Interviewer: The target is ribonuclease VapC, from bacteria. Structures and outcomes alike are computed here, so any binding effect we mention is a prediction, not a measurement.
Target sequence: MDPLILLDTSVLVDLLRGHEGCRTALDRAYDEGEQLAAATLTKVELLRGMRSPEKAAVRGLLDALLLVPLDDAVAERAGAYARRYRASHRGVDVPDFVIAATAAHLDAPLWTRNVRHFPMFEGLTAPY
Starting nanobody, numbered straight along the chain: EVQLVESGGGLVQAGGSLRLSCVASGIILSEFLNAWYRQPPGNERDWVATILGSRPRYADSVKGRFTVSRDNAKNTLYLQMNSLEPEDTATYYCWDFDNNIWGQGTLVTVSS

A model of the two together, with the target as the first chain:
């Protein structure tokens, strides 16, 4: 099985909007055999936030990704993260904890531009 | 003019095969992400197949019967459709991520 990387909303938005650094990093990742994944919650965020001209591109991108559902195991871990970090990290809320839990459940690296939203991952840096 | 043009559709008996082509003009097809969609009569457009780089993905309903491929030298996206069924009847559209454009569609009719 090819190794997975989990992309959050910030990375997918950069890709949709033509961010060159994002595109270059993703091109390298799939050329090296990485499988591109996103949480189903990220699908909710993209569909909610997309601009009208982006509708086809958002759909096409989501159809290309491995979508990872919020199952009971992911939900359990997300709740644990929320209890641990919610009070100390006011800008982090349930969607971030679900994304973190999804990455941890898959044992997959998380690609995000919002590194400060993921205190549970020591040493996390942006991929571009 | 910038466009994608599908061809290869037509009437075919159930169990038959067709190969659809999508030729880009005025642009170079994305080396990143292309897809095929279909719109059955009176219904919404459904995803059929995606190619990301060289990696295909398929809708469950077509997996094992359809193959997507890209020929960069010919600036063309293909959809090989085998073991066609009446429920495959639809207008088929190709789509390019980088330019965010659709083709005009090619009609496939599968008769029993």
């Amino acid at each position: 099985m090819d190794p997975l990387i989990l992309l959050d909303t910030s990375v997918l938005v950069d890709l949709l909007r033509g961010h060159e650094g994002c595109r270059t990093a993703l091109d390298r990742a799939y050329d090296e055999g990485e499988q591109l994944a996103a949480a189903t919650l990220t699908k909710v965020e993209l569909l909610r936030g997309m601009r009208s001209p982006e509708k086809a591109a958002v759909r096409g991108l989501l159809d290309a990704l491995l979508l990872v559902p919020l199952d009971d195991a992911v939900a359990e871990r997300a709740g644990a993260y929320a209890r641990r970090y919610r009070a100390s990290h006011r800008g982090v809320d349930v969607p971030d904890f679900v994304i973190a839990a999804t990455a941890a459940h898959l044992d997959a690296p998380l690609w995000t531009r919002n590194v400060r939203h993921f205190p549970m991952f020591e040493g996390l840096t942006a991929p571009y | 003019e910038v466009q994608l043009v599908e061809s290869g559709g037509g009437l075919v008996q159930a169990g038959g095969s067709l190969r659809l082509s999508c030729v880009a003009s005025g642009i170079i097809l994305s080396e990143f992400l292309n897809a095929w969609y279909r719109q059955p009569p009176g219904n919404e457009r459904d995803w059929v197949a995606t190619i990301l780089g060289s990696r295909p993905r398929y809708a469950d309903s077509v997996k094992g019967r359809f193959t997507v491929s890209r020929d960069n030298a010919k600036n063309t996206l293909y959809l090989q459709m085998n073991s066609l069924e009446p429920e495959d009847t639809a207008t088929y559209y190709c789509w390019d991520f980088d330019n965010n454009i659709w083709g005009q569609g090619t009609l496939v009719t599968v008769s029993s």
The starting nanobody is the first reference. True or false: the Ser30Gly + Phe32Val + Leu33Thr design would outperform it in binding the target.

Designer: False; it is predicted to do far worse. All three mutations sit in CDR1. In the reference, Phe32 lies against the target's Leu15, Arg23 and Tyr30, Leu33 covers its Leu61 and Ala64, and Ser30 makes only slight contact with Arg23. With the mutations, the model finds no placement it trusts, so there are no new contacts to read. A likely reason is that valine and threonine offer less greasy surface than phenylalanine and leucine, though the three changes can't be separated. The reference stays.

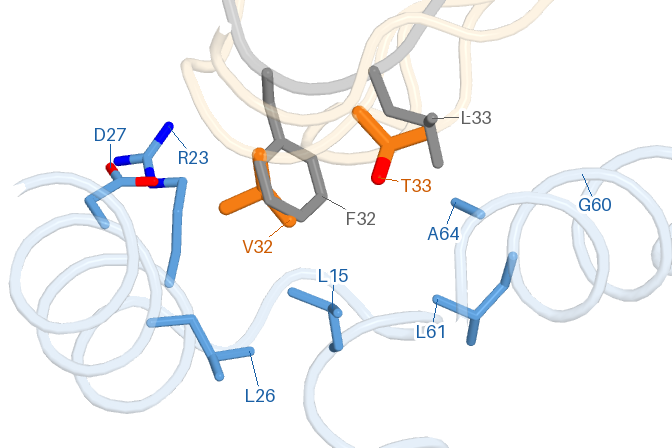
Close-up of Phe32Val and Leu33Thr near the target's Leu15, Arg23, Leu61 and Ala64, with the old side chains gray, the new ones orange and the target's residues blue. Only one of the repeated predictions is pictured each time, with dashes for its possible hydrogen bonds; a bond that most other predictions lack is treated as absent in the text.

Interviewer: Does the Ser30Trp + Thr50Val + Phe97Met design lose affinity for the target?

Designer: Yes, a large loss is predicted. This set spans all three CDRs. In the reference, Thr50 in CDR2 touches the target's Ala64, while Phe97 in CDR3 nestles among Leu15, Leu16 and Ala57. Once again the modelled complex has no reliable arrangement. Methionine is greasy but lacks phenylalanine's flat ring, which may matter among those helix residues. Since tryptophan and valine arrive at the same time, that remains a guess. The reference is unchanged.

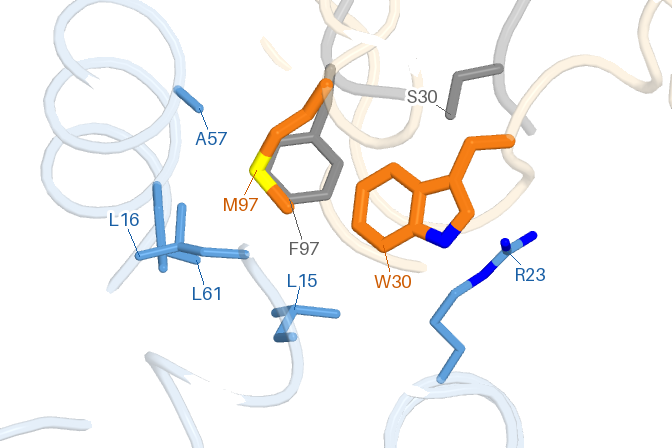
Close-up of Ser30Trp and Phe97Met, with the target's Leu15, Leu16, Arg23 and Ala57.

Interviewer: Suppose Leu52Tyr + Gly53Asn + Arg55Val were introduced into the binder, all in CDR2. What would happen to its binding?

Designer: It would probably weaken a great deal, by the prediction. Tyr52 still rests on the target's Leu36, as Leu52 does, and Asn53 gains contact with Tyr30, which Gly53 only grazes. The clear loss is at position 55. Arg55 forms a salt bridge with the target's Asp2 and its side chain hydrogen-bonds to the backbone of Gly33; Val55 merely brushes Tyr30. Valine has no charge to pair with Asp2, which plausibly contributes, although the trio doesn't isolate it. The reference carries on as it was.

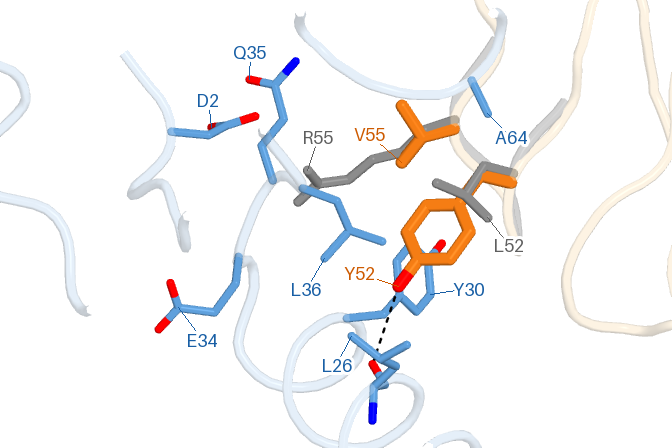
Close-up of Leu52Tyr and Arg55Val, with the target's Asp2, Tyr30 and Leu36.

Interviewer: I'm curious, and would appreciate your insight, about whether Asn100Leu, in CDR3, leaves the target bound more firmly than the reference does.

Designer: No, less firmly, according to the prediction. This is a single mutation, so the result belongs to it alone. The side chain of Asn100 hydrogen-bonds to the backbone of the target's Pro53. Leu100 packs against Ala57 instead. Leucine's side chain can't form a hydrogen bond, and the new greasy contact apparently doesn't make up for that. Asn100 stays in the reference.

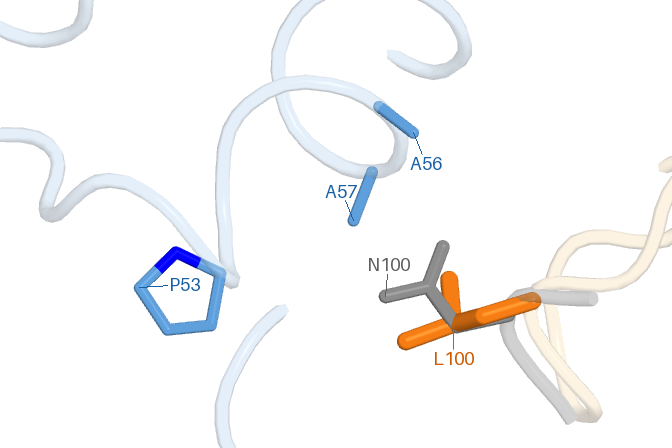
Close-up of Asn100Leu, with the target's Pro53, Ala56 and Ala57.

Interviewer: If Thr50Asn + Phe97Tyr + Asp98His were adopted, would the set be worth keeping for binding purposes?

Designer: No, binding is predicted to decline sharply with it. Asn50 keeps the contact with the target's Ala64, and Arg57 even gains a hydrogen bond to that residue's backbone. In CDR3, however, Tyr97 holds on to Ala57 but loses Leu15 and Leu16, and His98 replaces the salt bridge from Asp98 to the target's Arg23 with a hydrogen bond. Histidine doesn't supply the negative charge that suits an arginine, which may be part of the story. The three mutations share the result, and the reference is kept.

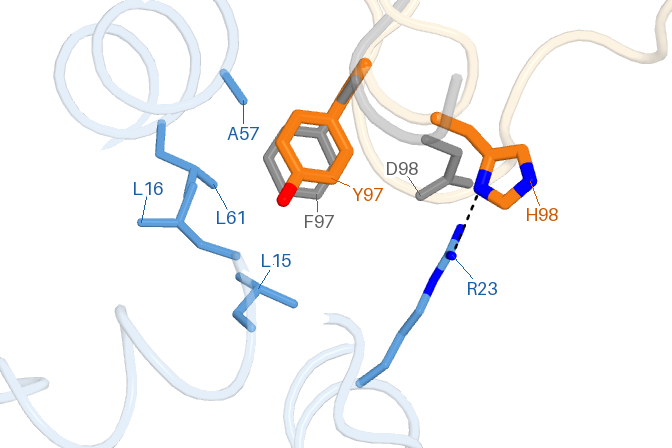
Close-up of Phe97Tyr and Asp98His, with the target's Leu15, Leu16, Arg23 and Ala57.

Interviewer: Which direction does the affinity for the target move with Asn100Trp?

Designer: Downward, and by a wide margin in the prediction. We're back at the CDR3 residue whose side chain hydrogen-bonds to the backbone of the target's Pro53. With tryptophan there, no dependable model of the complex emerges, so I can't say what Trp100 would touch. Tryptophan is far larger than asparagine, and a spot that holds a small polar side chain may not accommodate it. The reference keeps Asn100.

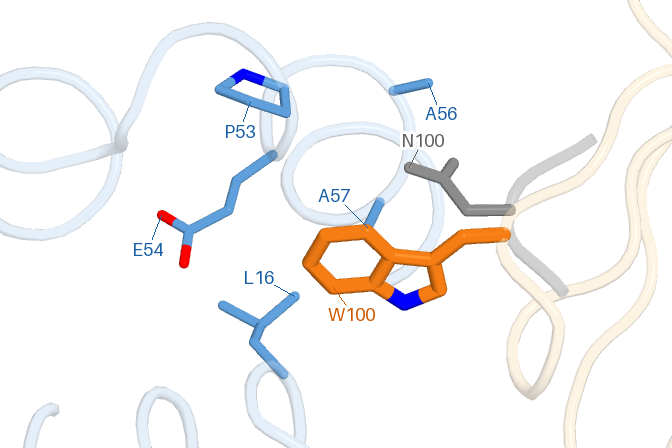
Close-up of Asn100Trp, with the target's Pro53, Ala56 and Ala57.

Interviewer: True or false: the Arg57Phe design would outperform the reference in binding the target.

Designer: False; it is expected to fall far short. Arg57, in CDR2, uses its side chain to hydrogen-bond to the backbone of the target's Asp63, and it also lies against Ala64. With phenylalanine, the model offers no trustworthy pose. Phenylalanine could supply greasy contact but no side-chain hydrogen bond, so the lost polar link is a reasonable suspect. This mutation stands alone, so the predicted drop is its own. Arg57 remains.

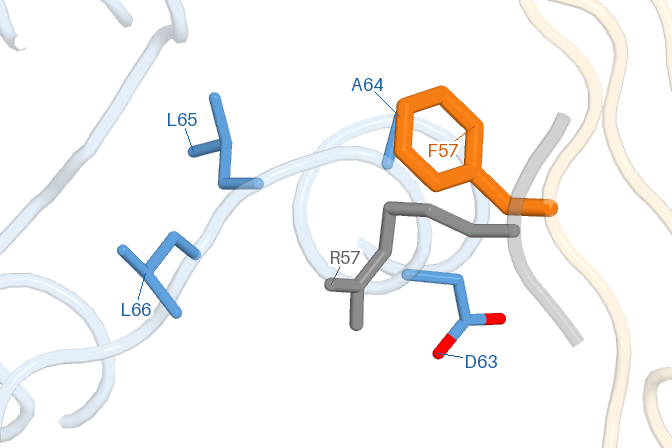
Close-up of Arg57Phe, with the target's Asp63, Ala64 and Leu65.

Interviewer: Does the Gly53Phe design lose affinity for the target?

Designer: No, it gains affinity in the prediction, and it becomes the new reference. Gly53, in CDR2, has no side chain and only skims the target's Tyr30. Phe53 covers Arg23, Leu26, Asp27 and Tyr30, all on a helix. Nearby, Arg55 picks up contacts with Tyr30 but gives up its hydrogen bond to the backbone of Gly33, while Phe32 loses Tyr30 and Leu52 loses Leu36. The likeliest gain is the broad aromatic surface where there was almost none, and it seems to outweigh those losses.

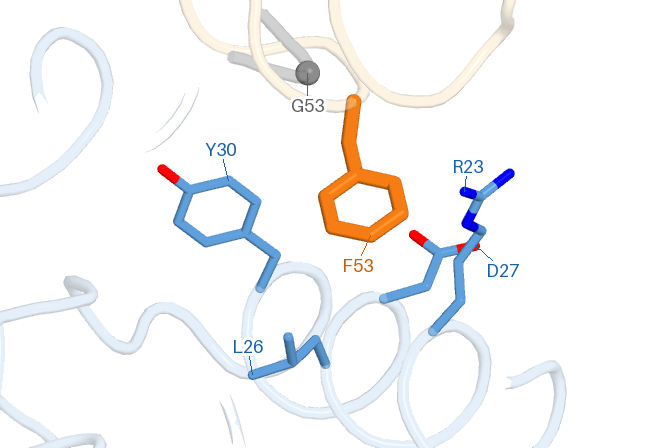
Close-up of Gly53Phe, with the target's Arg23, Leu26, Asp27 and Tyr30.

Interviewer: With Phe53 now in the reference, suppose Asn100His were introduced. What would happen to binding?

Designer: It would probably weaken, the prediction says. Asn100 still hydrogen-bonds to the backbone of the target's Pro53 in this reference, and His100 keeps no lasting contact with the target at all. Histidine is polar too, so polarity by itself doesn't seem to be enough; its different size and shape may stop it from replacing asparagine. The reference stands.

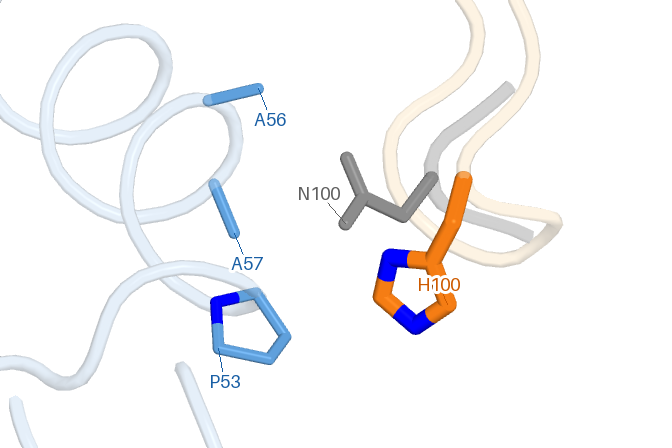
Close-up of Asn100His, with the target's Pro53, Ala56 and Ala57.

Interviewer: I'd welcome your insight on Phe32Ile + Leu52Phe + Phe97Met, one mutation in each CDR. Does it leave the target bound more firmly than the reference does?

Designer: No, much less firmly, as predicted. The contacts alone wouldn't have told us so. Ile32 still meets the target's Leu15 and Arg23. Phe52 reaches more than Leu52 did, touching Leu15, Tyr30, Leu36, Leu61, Ala64 and Leu65. On the other side, Met97 keeps Ala57 but loses Leu16, and Arg55 loses its hydrogen bond to the backbone of Tyr30. Those losses look small beside the size of the drop, so the cause stays open. None of the three is carried forward.

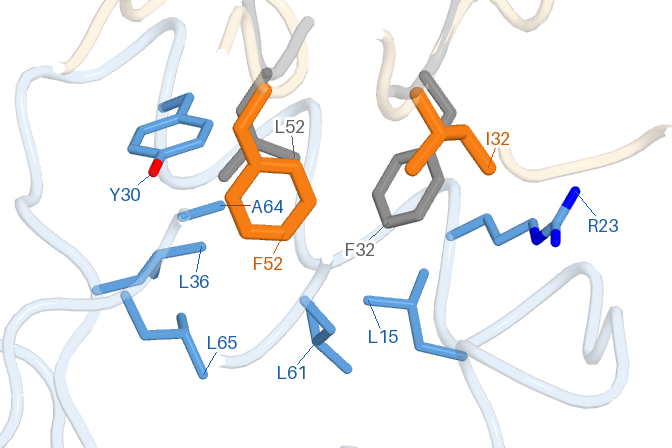
Close-up of Phe32Ile and Leu52Phe, with the target's Leu15, Tyr30, Leu36, Ala64 and Leu65.

Interviewer: If Glu31Pro + Trp95Tyr + Asn99His were adopted, would the set be worth keeping for binding purposes?

Designer: Yes, binding is predicted to improve with it, and the design becomes the reference. Positions 31, in CDR1, and 99, in CDR3, have no steady contact with the target before or after. The visible change is at 95 in CDR3. Trp95 packs against the target's Ala56, Ala57 and Gly60; Tyr95 keeps Ala56 and hydrogen-bonds to the backbone of Ala57. Tyrosine pairs a ring with a polar hydroxyl, which may suit this spot, but the gain belongs to the three together. Leu33 also loses its contact with Leu61.

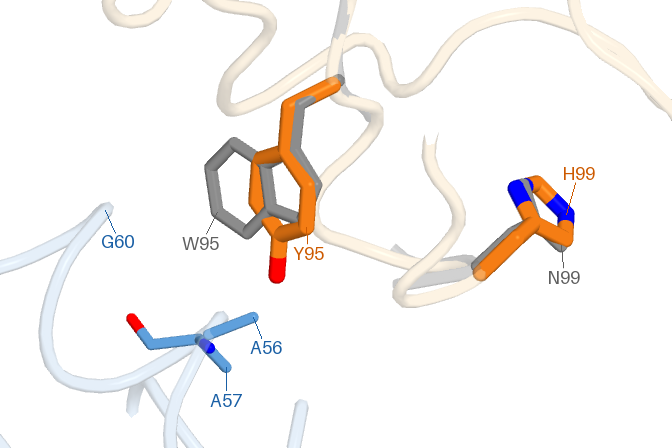
Close-up of Trp95Tyr and Asn99His, with the target's Ala56, Ala57 and Gly60.

Interviewer: Which direction does the affinity for the target move with Thr50Phe + Phe53Lys + Ser54Phe, all in CDR2?

Designer: Downward, with a large predicted loss. In the reference, Thr50 touches the target's Ala64, Phe53 covers Arg23, Leu26, Asp27 and Tyr30, and Ser54 has no steady contact. The new design yields no pose worth trusting. Lysine gives up the aromatic surface at 53, a plausible weakness, but two added phenylalanines could be just as much to blame. All three positions stay as they were in the reference.

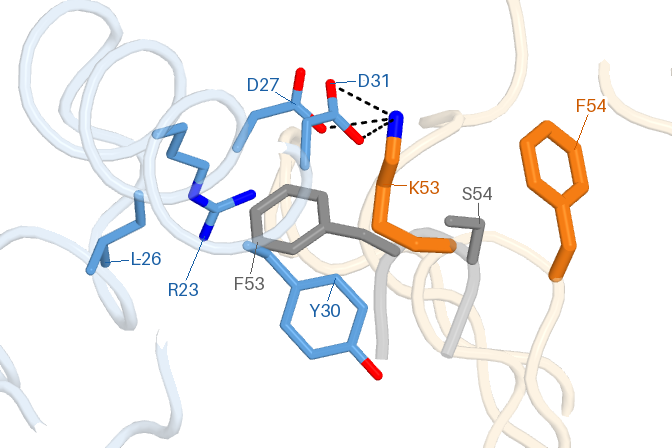
Close-up of Phe53Lys and Ser54Phe, with the target's Arg23, Leu26, Asp27 and Tyr30.

Interviewer: True or false: the Tyr95Lys design would outperform the reference in binding the target.

Designer: False; it is predicted to be far worse. Tyr95 packs on the target's Ala56 and hydrogen-bonds to the backbone of Ala57, whereas Lys95 hardly meets Ala56. Contacts farther away shift too: Tyr37 loses its hydrogen bond to Asp63, Arg55 its salt bridge with Asp2, and Arg57 its hydrogen bond to the backbone of Ala64. Leu33 and Leu52 gain some greasy contacts, evidently too few to compensate. Lysine lacks an aromatic ring and carries a charge, a poor fit beside alanines. Tyr95 stays.

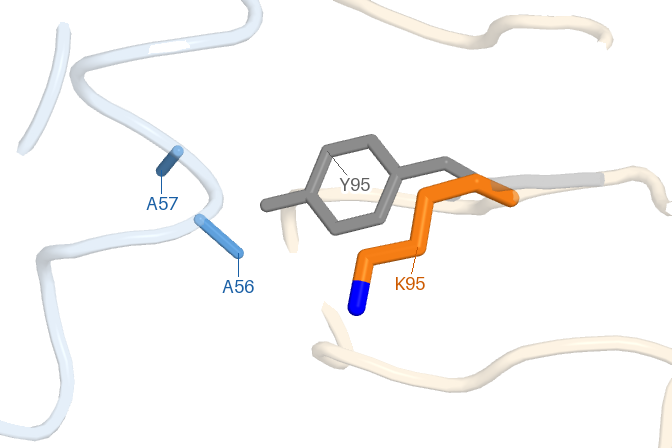
Close-up of Tyr95Lys, with the target's Ala56 and Ala57.

Interviewer: Does the Ser54Tyr + Arg55Ser + Asn100Ser design lose affinity for the target?

Designer: Yes, a great deal of affinity is lost in the prediction. Arg55 in CDR2 holds the target's Asp2 in a salt bridge, packs on Tyr30 and hydrogen-bonds to the backbone of Glu34. Asn100 in CDR3 has its hydrogen bond to the backbone of Pro53, and Ser54 has no steady contact. The altered complex can't be modelled with confidence. Serine is short and uncharged, so it can't replace arginine's salt bridge. How much each mutation contributes is unknown. The reference is untouched.

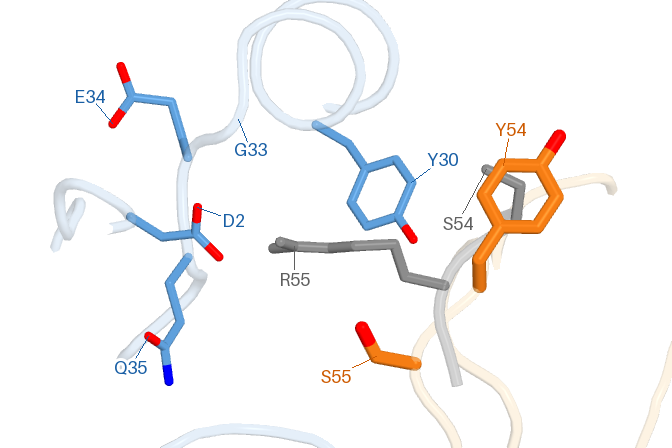
Close-up of Ser54Tyr and Arg55Ser, with the target's Asp2, Tyr30, Gly33 and Glu34.

Interviewer: Suppose Phe32Tyr + Phe53Leu + Tyr95Arg were introduced into the binder. What would happen to its binding?

Designer: It would likely weaken severely, by the prediction. Tyr32 keeps the target's Leu15 and Arg23 and adds a hydrogen bond to the backbone of Leu16. Leu53 touches the same four residues as Phe53, and Ser54 gains hydrogen bonds to Asp27. Against that, Arg95 barely reaches Ala56 and loses the hydrogen bond to the backbone of Ala57. Tyr37 also loses Asp63, Arg57 the backbone of Ala64, and Phe97 Leu16. A charged chain in place of the ring at 95 is a likely contributor, in line with the lysine result, but the set doesn't prove it. The reference holds.

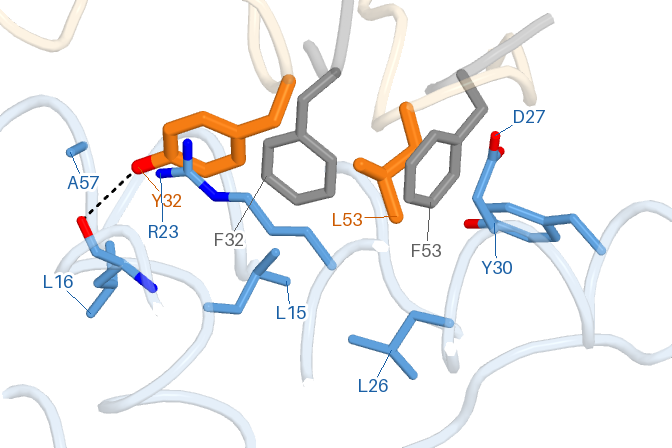
Close-up of Phe32Tyr and Phe53Leu, with the target's Leu15, Leu16, Arg23, Leu26, Asp27 and Tyr30.

Interviewer: And Leu52Arg, in CDR2? I'm curious whether it leaves the target bound more firmly than the reference does.

Designer: No, far less firmly, in the prediction. Leu52 packs on the target's Ala64 in the reference. With arginine there, the model can't settle on a credible complex. Putting a long, charged side chain where a greasy one meets an alanine is a probable mismatch, and here no other mutation shares the blame. Leu52 remains.

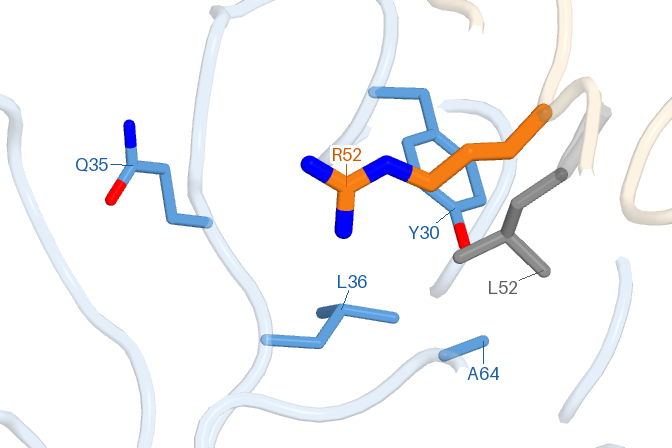
Close-up of Leu52Arg, with the target's Tyr30, Leu36 and Ala64.

Interviewer: If Phe53Trp + Ser54Gln + Pro56Leu were adopted, again in CDR2, would the set be worth keeping for binding purposes?

Designer: Yes, binding is predicted to improve, and this design takes over as the reference. Trp53 keeps the target's Leu26, Asp27 and Tyr30, gives up Arg23, and adds Leu36 plus a hydrogen bond to Asp27. Gln54 only grazes Tyr30, and Leu56 has no steady contact where Pro56 had a faint one. Leu33 regains Leu61 and Ala64, and Arg55 regains its hydrogen bond to the backbone of Gly33. Tryptophan's ring system is larger than phenylalanine's and can also hydrogen-bond, which may explain part of the gain. The three mutations still share the credit.

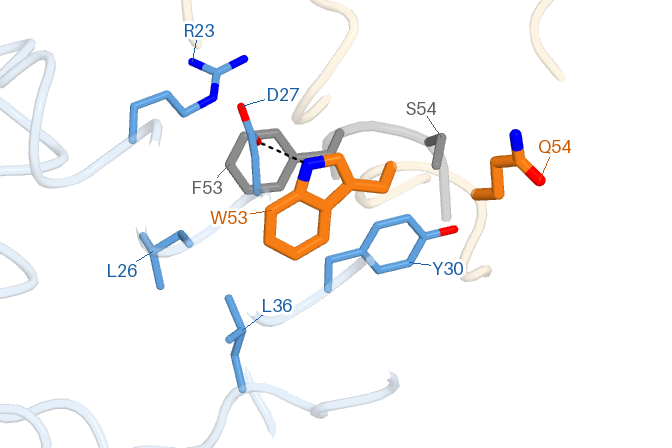
Close-up of Phe53Trp and Ser54Gln, with the target's Leu26, Asp27, Tyr30 and Leu36.

Interviewer: Which design is the overall best, then?

Designer: That last one. Relative to the starting nanobody it carries Glu31Pro + Gly53Trp + Ser54Gln + Pro56Leu + Trp95Tyr + Asn99His, and it is predicted to bind far better than the start.
Final sequence: EVQLVESGGGLVQAGGSLRLSCVASGIILSPFLNAWYRQPPGNERDWVATILWQRLRYADSVKGRFTVSRDNAKNTLYLQMNSLEPEDTATYYCYDFDHNIWGQGTLVTVSS

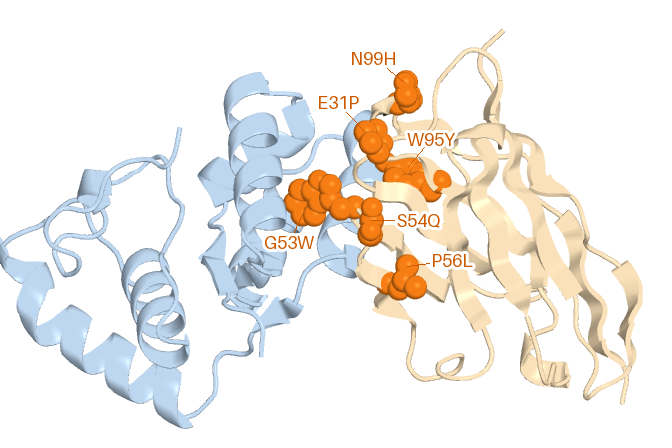
The whole final complex, with the target pale blue, the binder pale orange and the side chains that differ from the start as orange spheres.

Interviewer: What does this target want from a binder?

Designer: The predictions favor a large aromatic residue at binder position 53, against the target's Leu26, Asp27 and Tyr30. Phenylalanine beat glycine there on its own, and tryptophan arrived in a set that improved further. Asparagine, lysine and leucine came only in sets that failed, so they are doubtful rather than excluded.

Position 100 favors asparagine, for its hydrogen bond to the backbone of Pro53: leucine, histidine and tryptophan each lowered the prediction alone. Position 57 favors arginine over phenylalanine, and 52 favors leucine over arginine. Position 95 favors an aromatic residue near Ala56 and Ala57; lysine failed there by itself, while tyrosine's advantage over tryptophan is tied to its companions.

The rest is less certain, because those positions changed only in groups. Keeping Arg55 for Asp2, Asp98 for Arg23, and the greasy Phe32, Leu33 and Phe97 for the surface around Leu15, Leu16, Leu61 and Ala64 looks prudent. So does keeping Thr50 beside Ala64.

What to avoid is charge where the binder meets the alanines, and the loss of side chains that hydrogen-bond to the target's backbone. More contact isn't a guarantee either: the set with Phe52 touched more of the target and was still predicted to do far worse.